Engineer: The target is a cytoplasmic protein from Gammaproteobacteria: MDRELAEKTSLLALKIGAAMDNNLALIKDGCSEQEFKNYQQATGKVMGELLTSFMNPIYEQHPSLKPKKMGGEYEVDPKIYK

The starting antibody Fv, numbered sequentially along each chain, is: VH: EVQLVQSGAEVKKPGASVKVSCKASGYTFTDYTMHWVRQAPGQGLEWIGYIYPKNSYTTYRRKFQGRVTMTADTSTSTVYMELSSLRSEDTAVYYCARAGDPNVFSFGFAYWGQGTLVTVSS VL: DVQVTQSPSSLSASVGDRVTITCRSSQSVDAFFLLRGLSWYLHKPGKAPQLLIYEVSSRASGVPDRFSGSGSGTDFTLTISSLQPEDFATYYCQQTVWDPATFGQGTKVEIK

A model of the two together, with the target as the first chain:
Amino acid sequence: MDRELAEKTSLLALKIGAAMDNNLALIKDGCSEQEFKNYQQATGKVMGELLTSFMNPIYEQHPSLKPKKMGGEYEVDPKIYK
Amino acid sequence: EVQLVQSGAEVKKPGASVKVSCKASGYTFTDYTMHWVRQAPGQGLEWIGYIYPKNSYTTYRRKFQGRVTMTADTSTSTVYMELSSLRSEDTAVYYCARAGDPNVFSFGFAYWGQGTLVTVSS
Amino acid sequence: DVQVTQSPSSLSASVGDRVTITCRSSQSVDAFFLLRGLSWYLHKPGKAPQLLIYEVSSRASGVPDRFSGSGSGTDFTLTISSLQPEDFATYYCQQTVWDPATFGQGTKVEIK
């Protein structure tokens, strides 16, 4: 995967992660504690797979795209997380 | 009930390697990351890295990169941490710890092994 | 690496005292990719660490009400409202937002 497509793909994964985190916050506010715990666990499984199977192969091929918070050098525009 | 049972204490000389095991039970082994944390005498806790057993993905703290290797055996629900080129400052109690949620770094470490003392001395 | 600094390094207290421990991160520990802020652990010699608080303010299963966490951004607090004999230990905070996850240097709580 060339770097330009890899960058777009990495940024998409970060947006997906932020969207899932935002949705989990809504579930926390609007659901029972048990229902929140169930979705928290389900969300964690999806996000773990997104990170390890989808994102990390990009960063192995293109280390310069790895975000700073994950130990890389890439500056992520904060708007991606909103 | 979640249990993490580690291998016994080790005494090593500088330059050697050590391999510590952590056998997990009471949960779906492949659903959670397994982390390693150590504590040197008189020091605080230090995170080393993690392995995700589902796909064997690993992340190591930069200071350990090149010296540490983590592996997982899904058939025995066991994680291994090998540390090479040992120095006296690697003397520590080494803990395996499971994340409290099946997400990387989420919710802290809810379950810990009993610890393995590794002593590096000439 | 993100530095996490605890204050005080040690304190002496009596049973029944209110104890406050602070944790300061060199970078903001805002939520990122389900990496949610800051955890607190209790650690006694010869035992594994015990998770007390996760996500800044959530008590782990089985942790008594006297333990509470608060804070945001770079400044966080663990409060023990009425210290009990079993609470004399070393306490660690840990940020889990920035790789690598880092622990504070510890705060030893001793019997006065």
């Amino acid at each position: 995967m060339d770097r330009e497509l890899a960058e777009k793909t990495s940024l998409l994964a970060l947006k997906i992660g932020a969207a899932m985190d935002n949705n989990l916050a809504l579930i926390k506010d609007g659901c029972s504690e048990q229902e929140f715990k169930n979705y928290q666990q389900a969300t964690g499984k999806v996000m773990g797979e997104l990170l390890t199977s989808f994102m990390n192969p990009i960063y192995e091929q293109h280390p310069s795209l790895k975000p700073k918070k994950m130990g890389g050098e890439y500056e992520v525009d904060p708007k991606i997380y909103k | 009930e979640v249990q993490l049972v580690q291998s016994g204490a080790e005494v090593k000389k500088p330059g050697a390697s050590v391999k510590v095991s952590c056998k997990a039970s009471g949960y779906t082994f492949t659903d959670y990351t397994m982390h390693w944390v150590r504590q040197a005498p008189g020091q605080g806790l230090e995170w080393i890295g993690y392995i995700y057993p589902k796909n064997s993905y690993t992340t190591y703290r930069r200071k350990f990169q090149g010296r540490v290797t983590m592996t997982a055996d899904t058939s025995t629900s066991t994680v291994y941490m090998e540390l090479s080129s040992l120095r006296s400052e690697d003397t520590a109690v080494y803990y395996c710890a499971r994340a409290g949620d099946p997400n990387v770094f989420s919710f802290g470490f809810a379950y810990w092994g009993q610890g393995t003392l590794v002593t590096v001395s000439s | 690496d993100v530095q996490v600094t605890q204050s005080p390094s040690s304190l002496s207290a009596s049973v029944g005292d209110r104890v406050t421990i602070t944790c300061r991160s060199s970078q903001s520990v805002d939520a990122f990719f389900l990496l949610r802020g800051l955890s607190w652990y209790l650690h006694k010699p010869g035992k594994a660490p015990q998770l007390l608080i996760y996500e800044v303010s959530s008590r782990a299963s089985g942790v008594p009400d006297r333990f509470s966490g608060s804070g945001s951004g770079t400044d966080f607090t663990l409060t023990i409202s009425s210290l009990q004999p079993e609470d004399f230990a070393t306490y660690y905070c840990q940020q889990t937002v920035w790789d690598p996850a880092t622990f504070g240097q510890g705060t030893k709580v001793e019997i006065k």

Where do they meet?

Analyst: At a mostly helical site. The heavy chain makes polar contacts from target Q41 to N56. The light chain covers hydrophobic target residues, including L14, M47 and M70, and reaches D21 and K69. All structures and binding changes here are computed, not measured.

Engineer: Take light-chain D30G+R36F. D30 grazes target K69, and R36 forms a salt bridge with target D21. How does this variant fare against the start?

Analyst: Worse, in the prediction. No reliable pose emerges, so the lost salt bridge is only a plausible cause. The start remains the parent sequence.

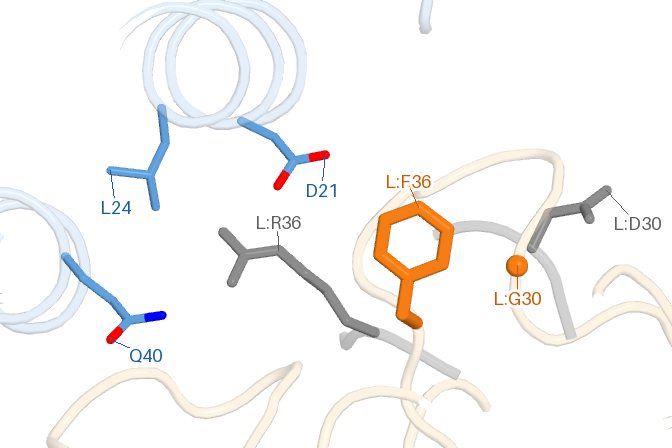
Light-chain D30G+R36F is overlaid on the parent pose, with old side chains gray, new ones orange, and target D21, L24 and Q40 blue. Throughout, dashed lines are the polar contacts of just the one model drawn; the text counts only contacts that most of the models share.

Engineer: Heavy-chain D101 brushes target Q41, and light-chain V97 rests against target K69. Should I expect D101K+V97Y to leave binding intact?

Analyst: Expect a change for the worse. The pose is uncertain; either charge reversal or added bulk could be responsible.

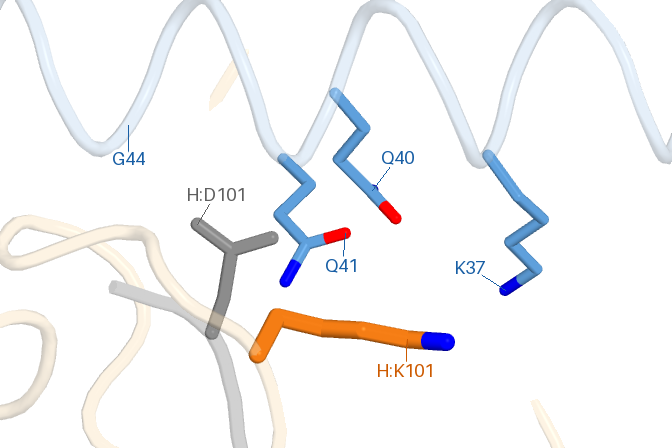
Heavy-chain D101K is overlaid on the parent pose near target K37, Q40 and Q41.

Engineer: Light-chain L34 contacts target D21, T43 and M47. Light-chain D99 touches target M70 and bonds backbone to backbone with K69. Is L34E+D99E a weaker or stronger partner?

Analyst: Stronger, as modelled, so it becomes the parent sequence. E34 contacts target L24 and M47, and its backbone hydrogen-bonds to D21, which may help. E99 keeps the aspartate's contacts. Neither substitution can be credited alone.

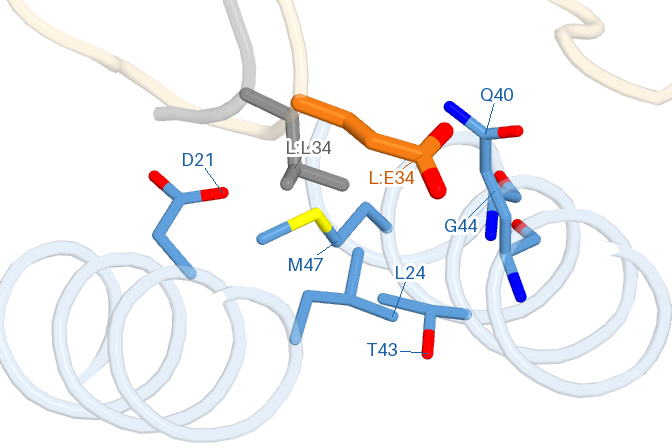
Light-chain L34E is shown with target D21, L24 and M47.

Engineer: Light-chain E34L+V97A+E99V replaces both those glutamates, plus the valine against target K69. Does this variant lose affinity?

Analyst: No, it gains predicted affinity and becomes the parent sequence. L34 contacts target M47, A97 only grazes K69, and V99 keeps the backbone bond while touching target M70 and G71. Light-chain D30 gains a backbone bond to target K69, and light-chain F32 reaches target P67 and V76. Together, the substitutions may seat these loops better.

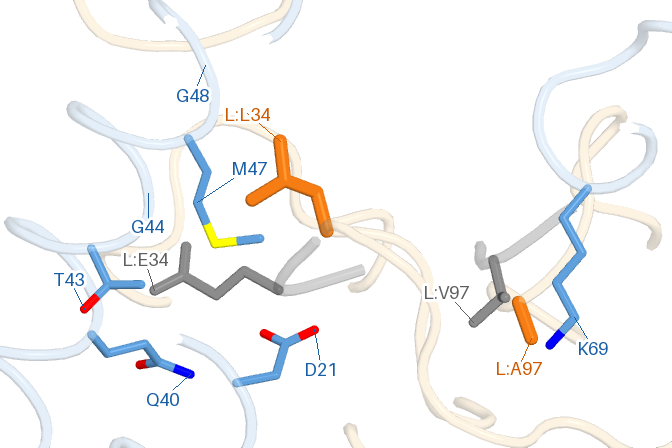
Light-chain E34L+V97A is shown with target D21, M47 and K69.

Engineer: Consider heavy-chain V104D with light-chain F32E+A97K. V104 contacts target G44 and K45; F32 contacts target L14, P67, K69, M70, V76 and Y81; A97 grazes K69. How does this compare with the parent sequence?

Analyst: It is predicted to fare far worse, with no dependable pose. Three nonpolar side chains become charged, and burying charges is probably costly here.

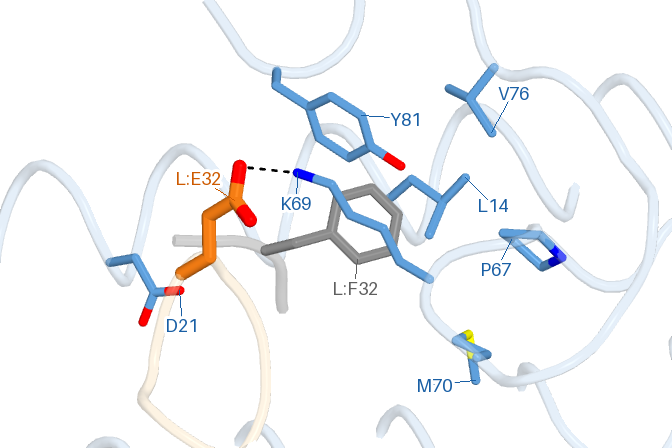
Light-chain F32E is shown with target L14, M70 and Y81.

Engineer: Heavy-chain P102 lies against target K37, Q40 and Q41. Should I expect P102G to change binding?

Analyst: Yes, the predicted change is for the worse. Glycine merely brushes target G44. Removing the proline ring likely sacrifices both packing and loop rigidity.

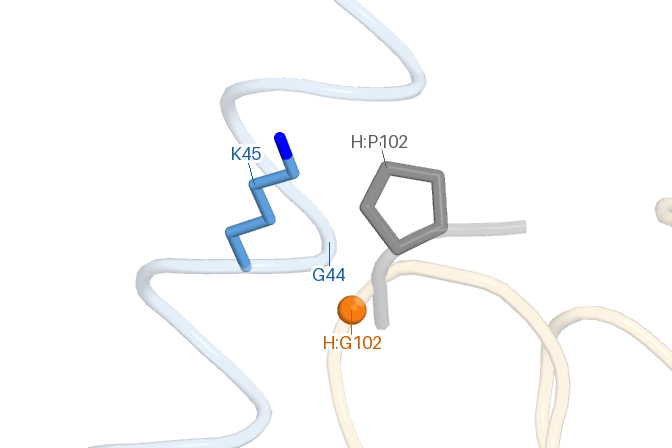
Heavy-chain P102G is shown near target G44 and K45, with the parent overlaid on the new pose.

Engineer: Heavy-chain Y52 contacts target T52, heavy-chain F105 contacts target G48 and L51, and light-chain A31 skims target D21, K69 and Y81. Does Y52T+F105K+A31T make a weaker or stronger partner?

Analyst: Far weaker, by prediction. Heavy-chain T52 scarcely reaches the target, and K105 finds no stable contact. Light-chain T31 meets target D21, and the heavy chain picks up target K66, but light-chain D30 and F32 lose contacts. Removing two aromatic rings may outweigh the gains.

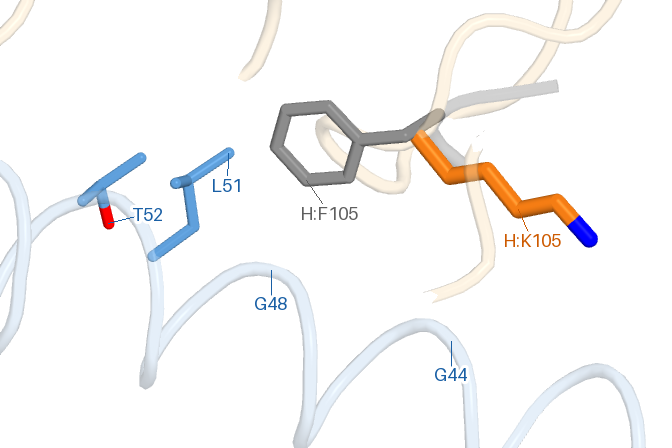
Heavy-chain F105K is shown with target G48, L51 and T52.

Engineer: Light-chain S58 hydrogen-bonds to target K28, while light-chain A97 grazes target K69. Does S58E+A97Q lose affinity?

Analyst: Yes, the predicted loss is large. E58 forms a salt bridge with target K37, and Q97 brushes target L51. The pose moves, breaking light-chain D30 and F32 contacts with target K69. New heavy-chain hydrogen bonds apparently cannot compensate.

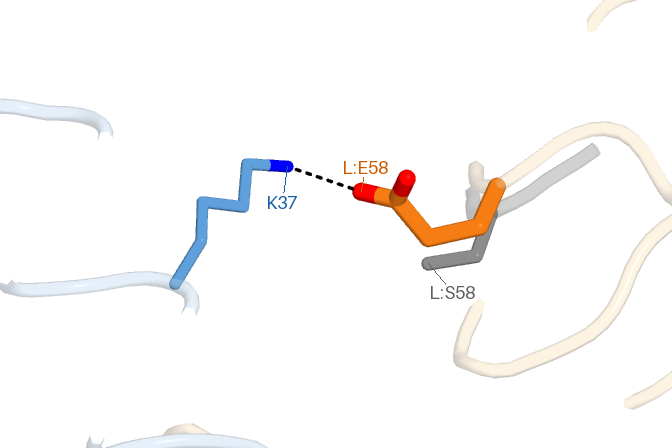
Light-chain S58E is shown near target K37, with the parent overlaid on the new pose.

Engineer: Light-chain F32W enlarges the ring lying among target L14, P67, K69, M70, V76 and Y81. Briefly, how does it fare?

Analyst: About equally in the prediction, so the parent sequence stays. Tryptophan keeps all those contacts except V76, while light-chain F33 and L35 each lose one. The site seems to accept a larger ring without rewarding it.

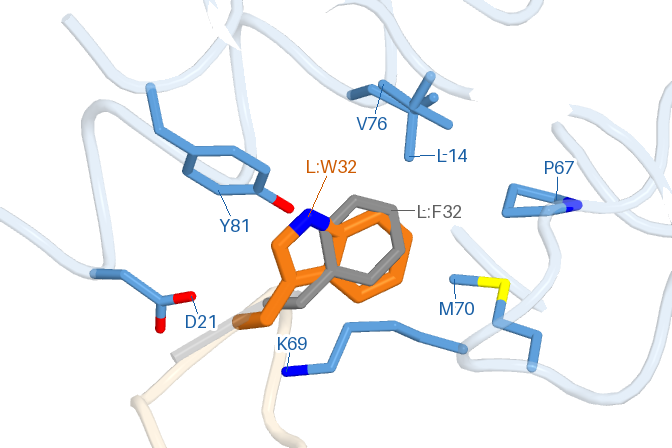
Light-chain F32W is shown with target L14, P67, M70 and Y81.

Engineer: Light-chain F33 nestles among target L14, G17, M47, L50, L51, M55, M70 and Y81, with a backbone bond to Y81. Should F33Y leave binding intact?

Analyst: No, predicted binding is far worse. The pose shifts, and tyrosine touches only target L14, K69 and Y81. Its hydroxyl probably suits this hydrophobic pocket poorly.

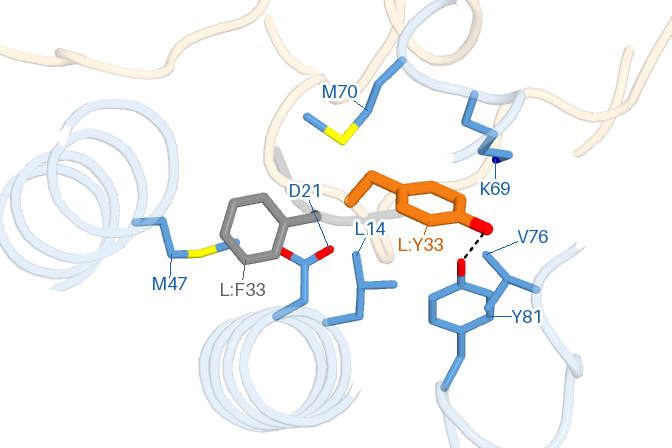
Light-chain F33Y is shown with target L14, K69 and Y81.

Engineer: Light-chain F33W replaces that same pocket-filling phenylalanine. Is this partner weaker or stronger?

Analyst: Much weaker, as computed. Tryptophan retains most pocket contacts and hydrogen-bonds to target L14 and D21, so its own contacts hardly explain the result. Its bulk may disturb light-chain F32, which loses target P67 and V76.

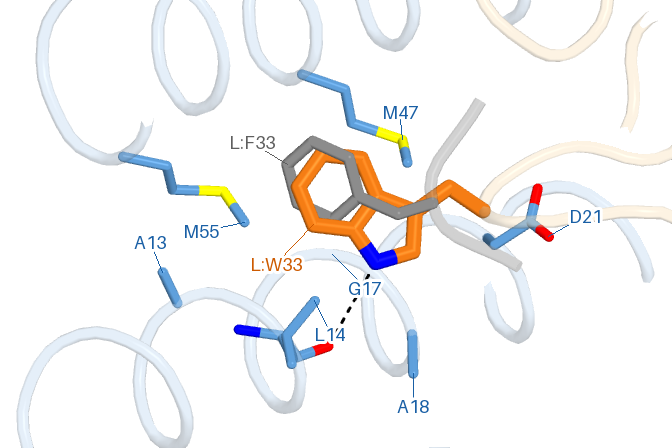
Light-chain F33W is shown with target L14, G17, M47 and M55.

Engineer: Heavy-chain V104W with light-chain F32Y alters the valine on target G44 and K45 and the ring spanning target L14, M70 and their neighbours. Is affinity lost?

Analyst: Yes, predicted affinity falls. W104 contacts target L51, Y32 retains only target Y81, and light-chain F33 loses its backbone bond. Reduced light-chain packing may be the cause, though either substitution could drive it.

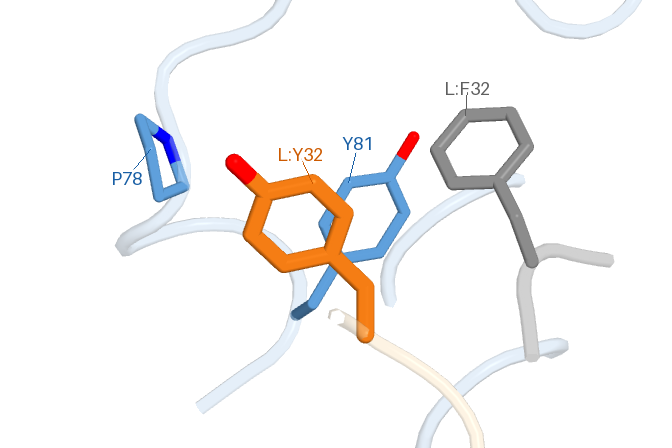
Light-chain F32Y is shown near target P78 and Y81, with the parent overlaid on the new pose.

Engineer: Light-chain F32Y+F33I changes both rings that share target L14, M70 and Y81. How does it fare against the parent sequence?

Analyst: Far worse, according to the prediction. In a shifted pose, Y32 touches only target Y81, and I33 meets target L14, K69 and Y81. The pair probably fills the hydrophobic patch less completely.

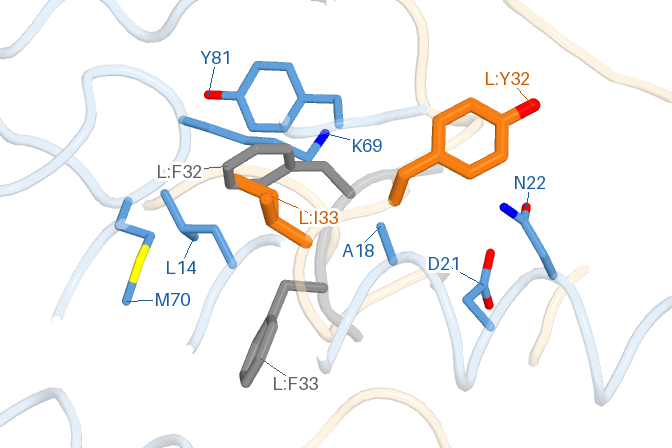
Light-chain F32Y+F33I is shown with target L14, K69 and Y81.

Engineer: Heavy-chain F105 sits on target G48 and L51, and light-chain L35 on target K69 and M70. Should I expect F105W+L35A to preserve binding or change it?

Analyst: Expect it to worsen. W105 keeps only target L51, A35 has no lasting contact, and light-chain F32 and F33 both lose packing. The leucine may support its loop, but its effect is not isolated.

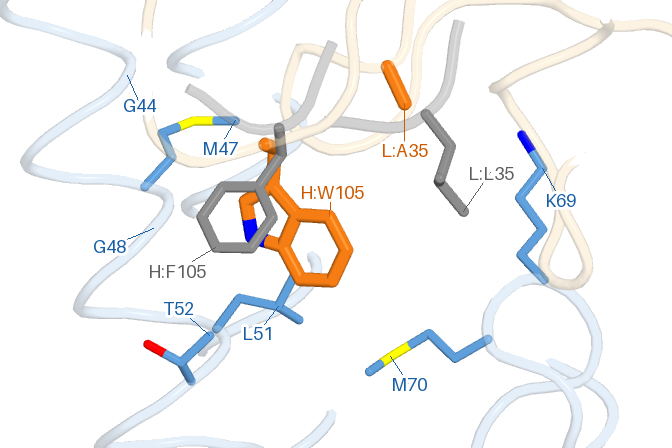
Heavy-chain F105W and light-chain L35A are shown with target G48, L51, K69 and M70.

Engineer: Heavy-chain N55 touches and hydrogen-bonds to target T52. Is N55K a weaker or stronger partner?

Analyst: Far stronger, as predicted, and it becomes the parent sequence. Lysine lies against target T52 and hydrogen-bonds to S53. The pose shifts: heavy-chain Y52, Y57 and P102 gain target G48, L51 and G44 respectively, while light-chain D30 and F32 lose contacts. The longer side chain may let the heavy chain settle more fully along the helix.

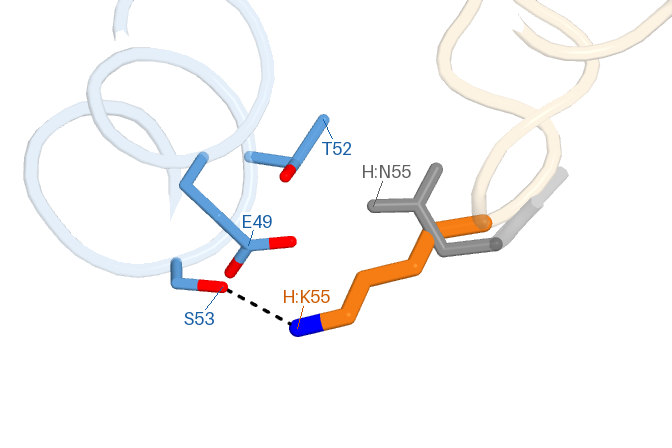
Heavy-chain N55K is shown with target E49, T52 and S53.

Engineer: Which sequence is best overall?

Analyst: The one carrying heavy-chain N55K and light-chain V97A+D99V. It has a confidently modelled interface and is predicted to bind far better than the start: VH: EVQLVQSGAEVKKPGASVKVSCKASGYTFTDYTMHWVRQAPGQGLEWIGYIYPKKSYTTYRRKFQGRVTMTADTSTSTVYMELSSLRSEDTAVYYCARAGDPNVFSFGFAYWGQGTLVTVSS VL: DVQVTQSPSSLSASVGDRVTITCRSSQSVDAFFLLRGLSWYLHKPGKAPQLLIYEVSSRASGVPDRFSGSGSGTDFTLTISSLQPEDFATYYCQQTAWVPATFGQGTKVEIK

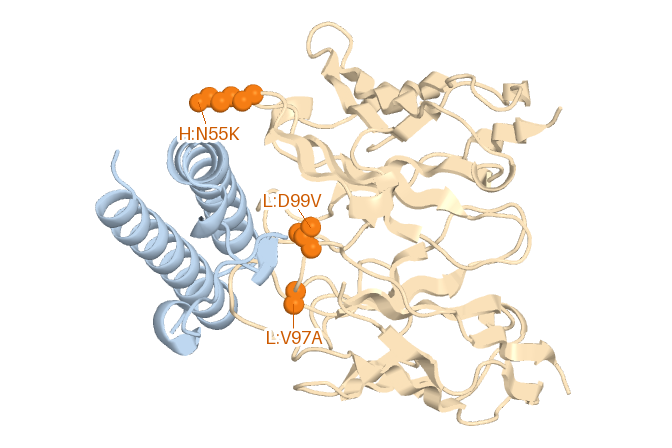
The final complex shows the target in pale blue, the binder in pale orange, and side chains differing from the start as orange spheres.

Engineer: What does this target want from a binder?

Analyst: The predictions favor hydrophobic packing edged by polar bonds. Heavy-chain Y52, Y57, P102, V104 and F105 supply rings and nonpolar bulk along the target helix around M47 and L51, with lysine preferred over asparagine at heavy-chain 55. Light-chain R36 pairs its positive charge with target D21. Light-chain L35, A97 and V99 hold target K69 through backbone bonds, with light-chain W98 packed alongside.

They also favor phenylalanine at light-chain 33 and phenylalanine or tryptophan at 32. Those preferences come from the earlier pose; in the final one, F33 touches only target Y81, and light-chain L34 covers target L14.

They disfavor tyrosine or tryptophan at light-chain 33 and glycine at heavy-chain 102. Charges replacing the interface phenylalanines, and large residues at light-chain 97, also look unfavorable, though that evidence comes only from combined substitutions.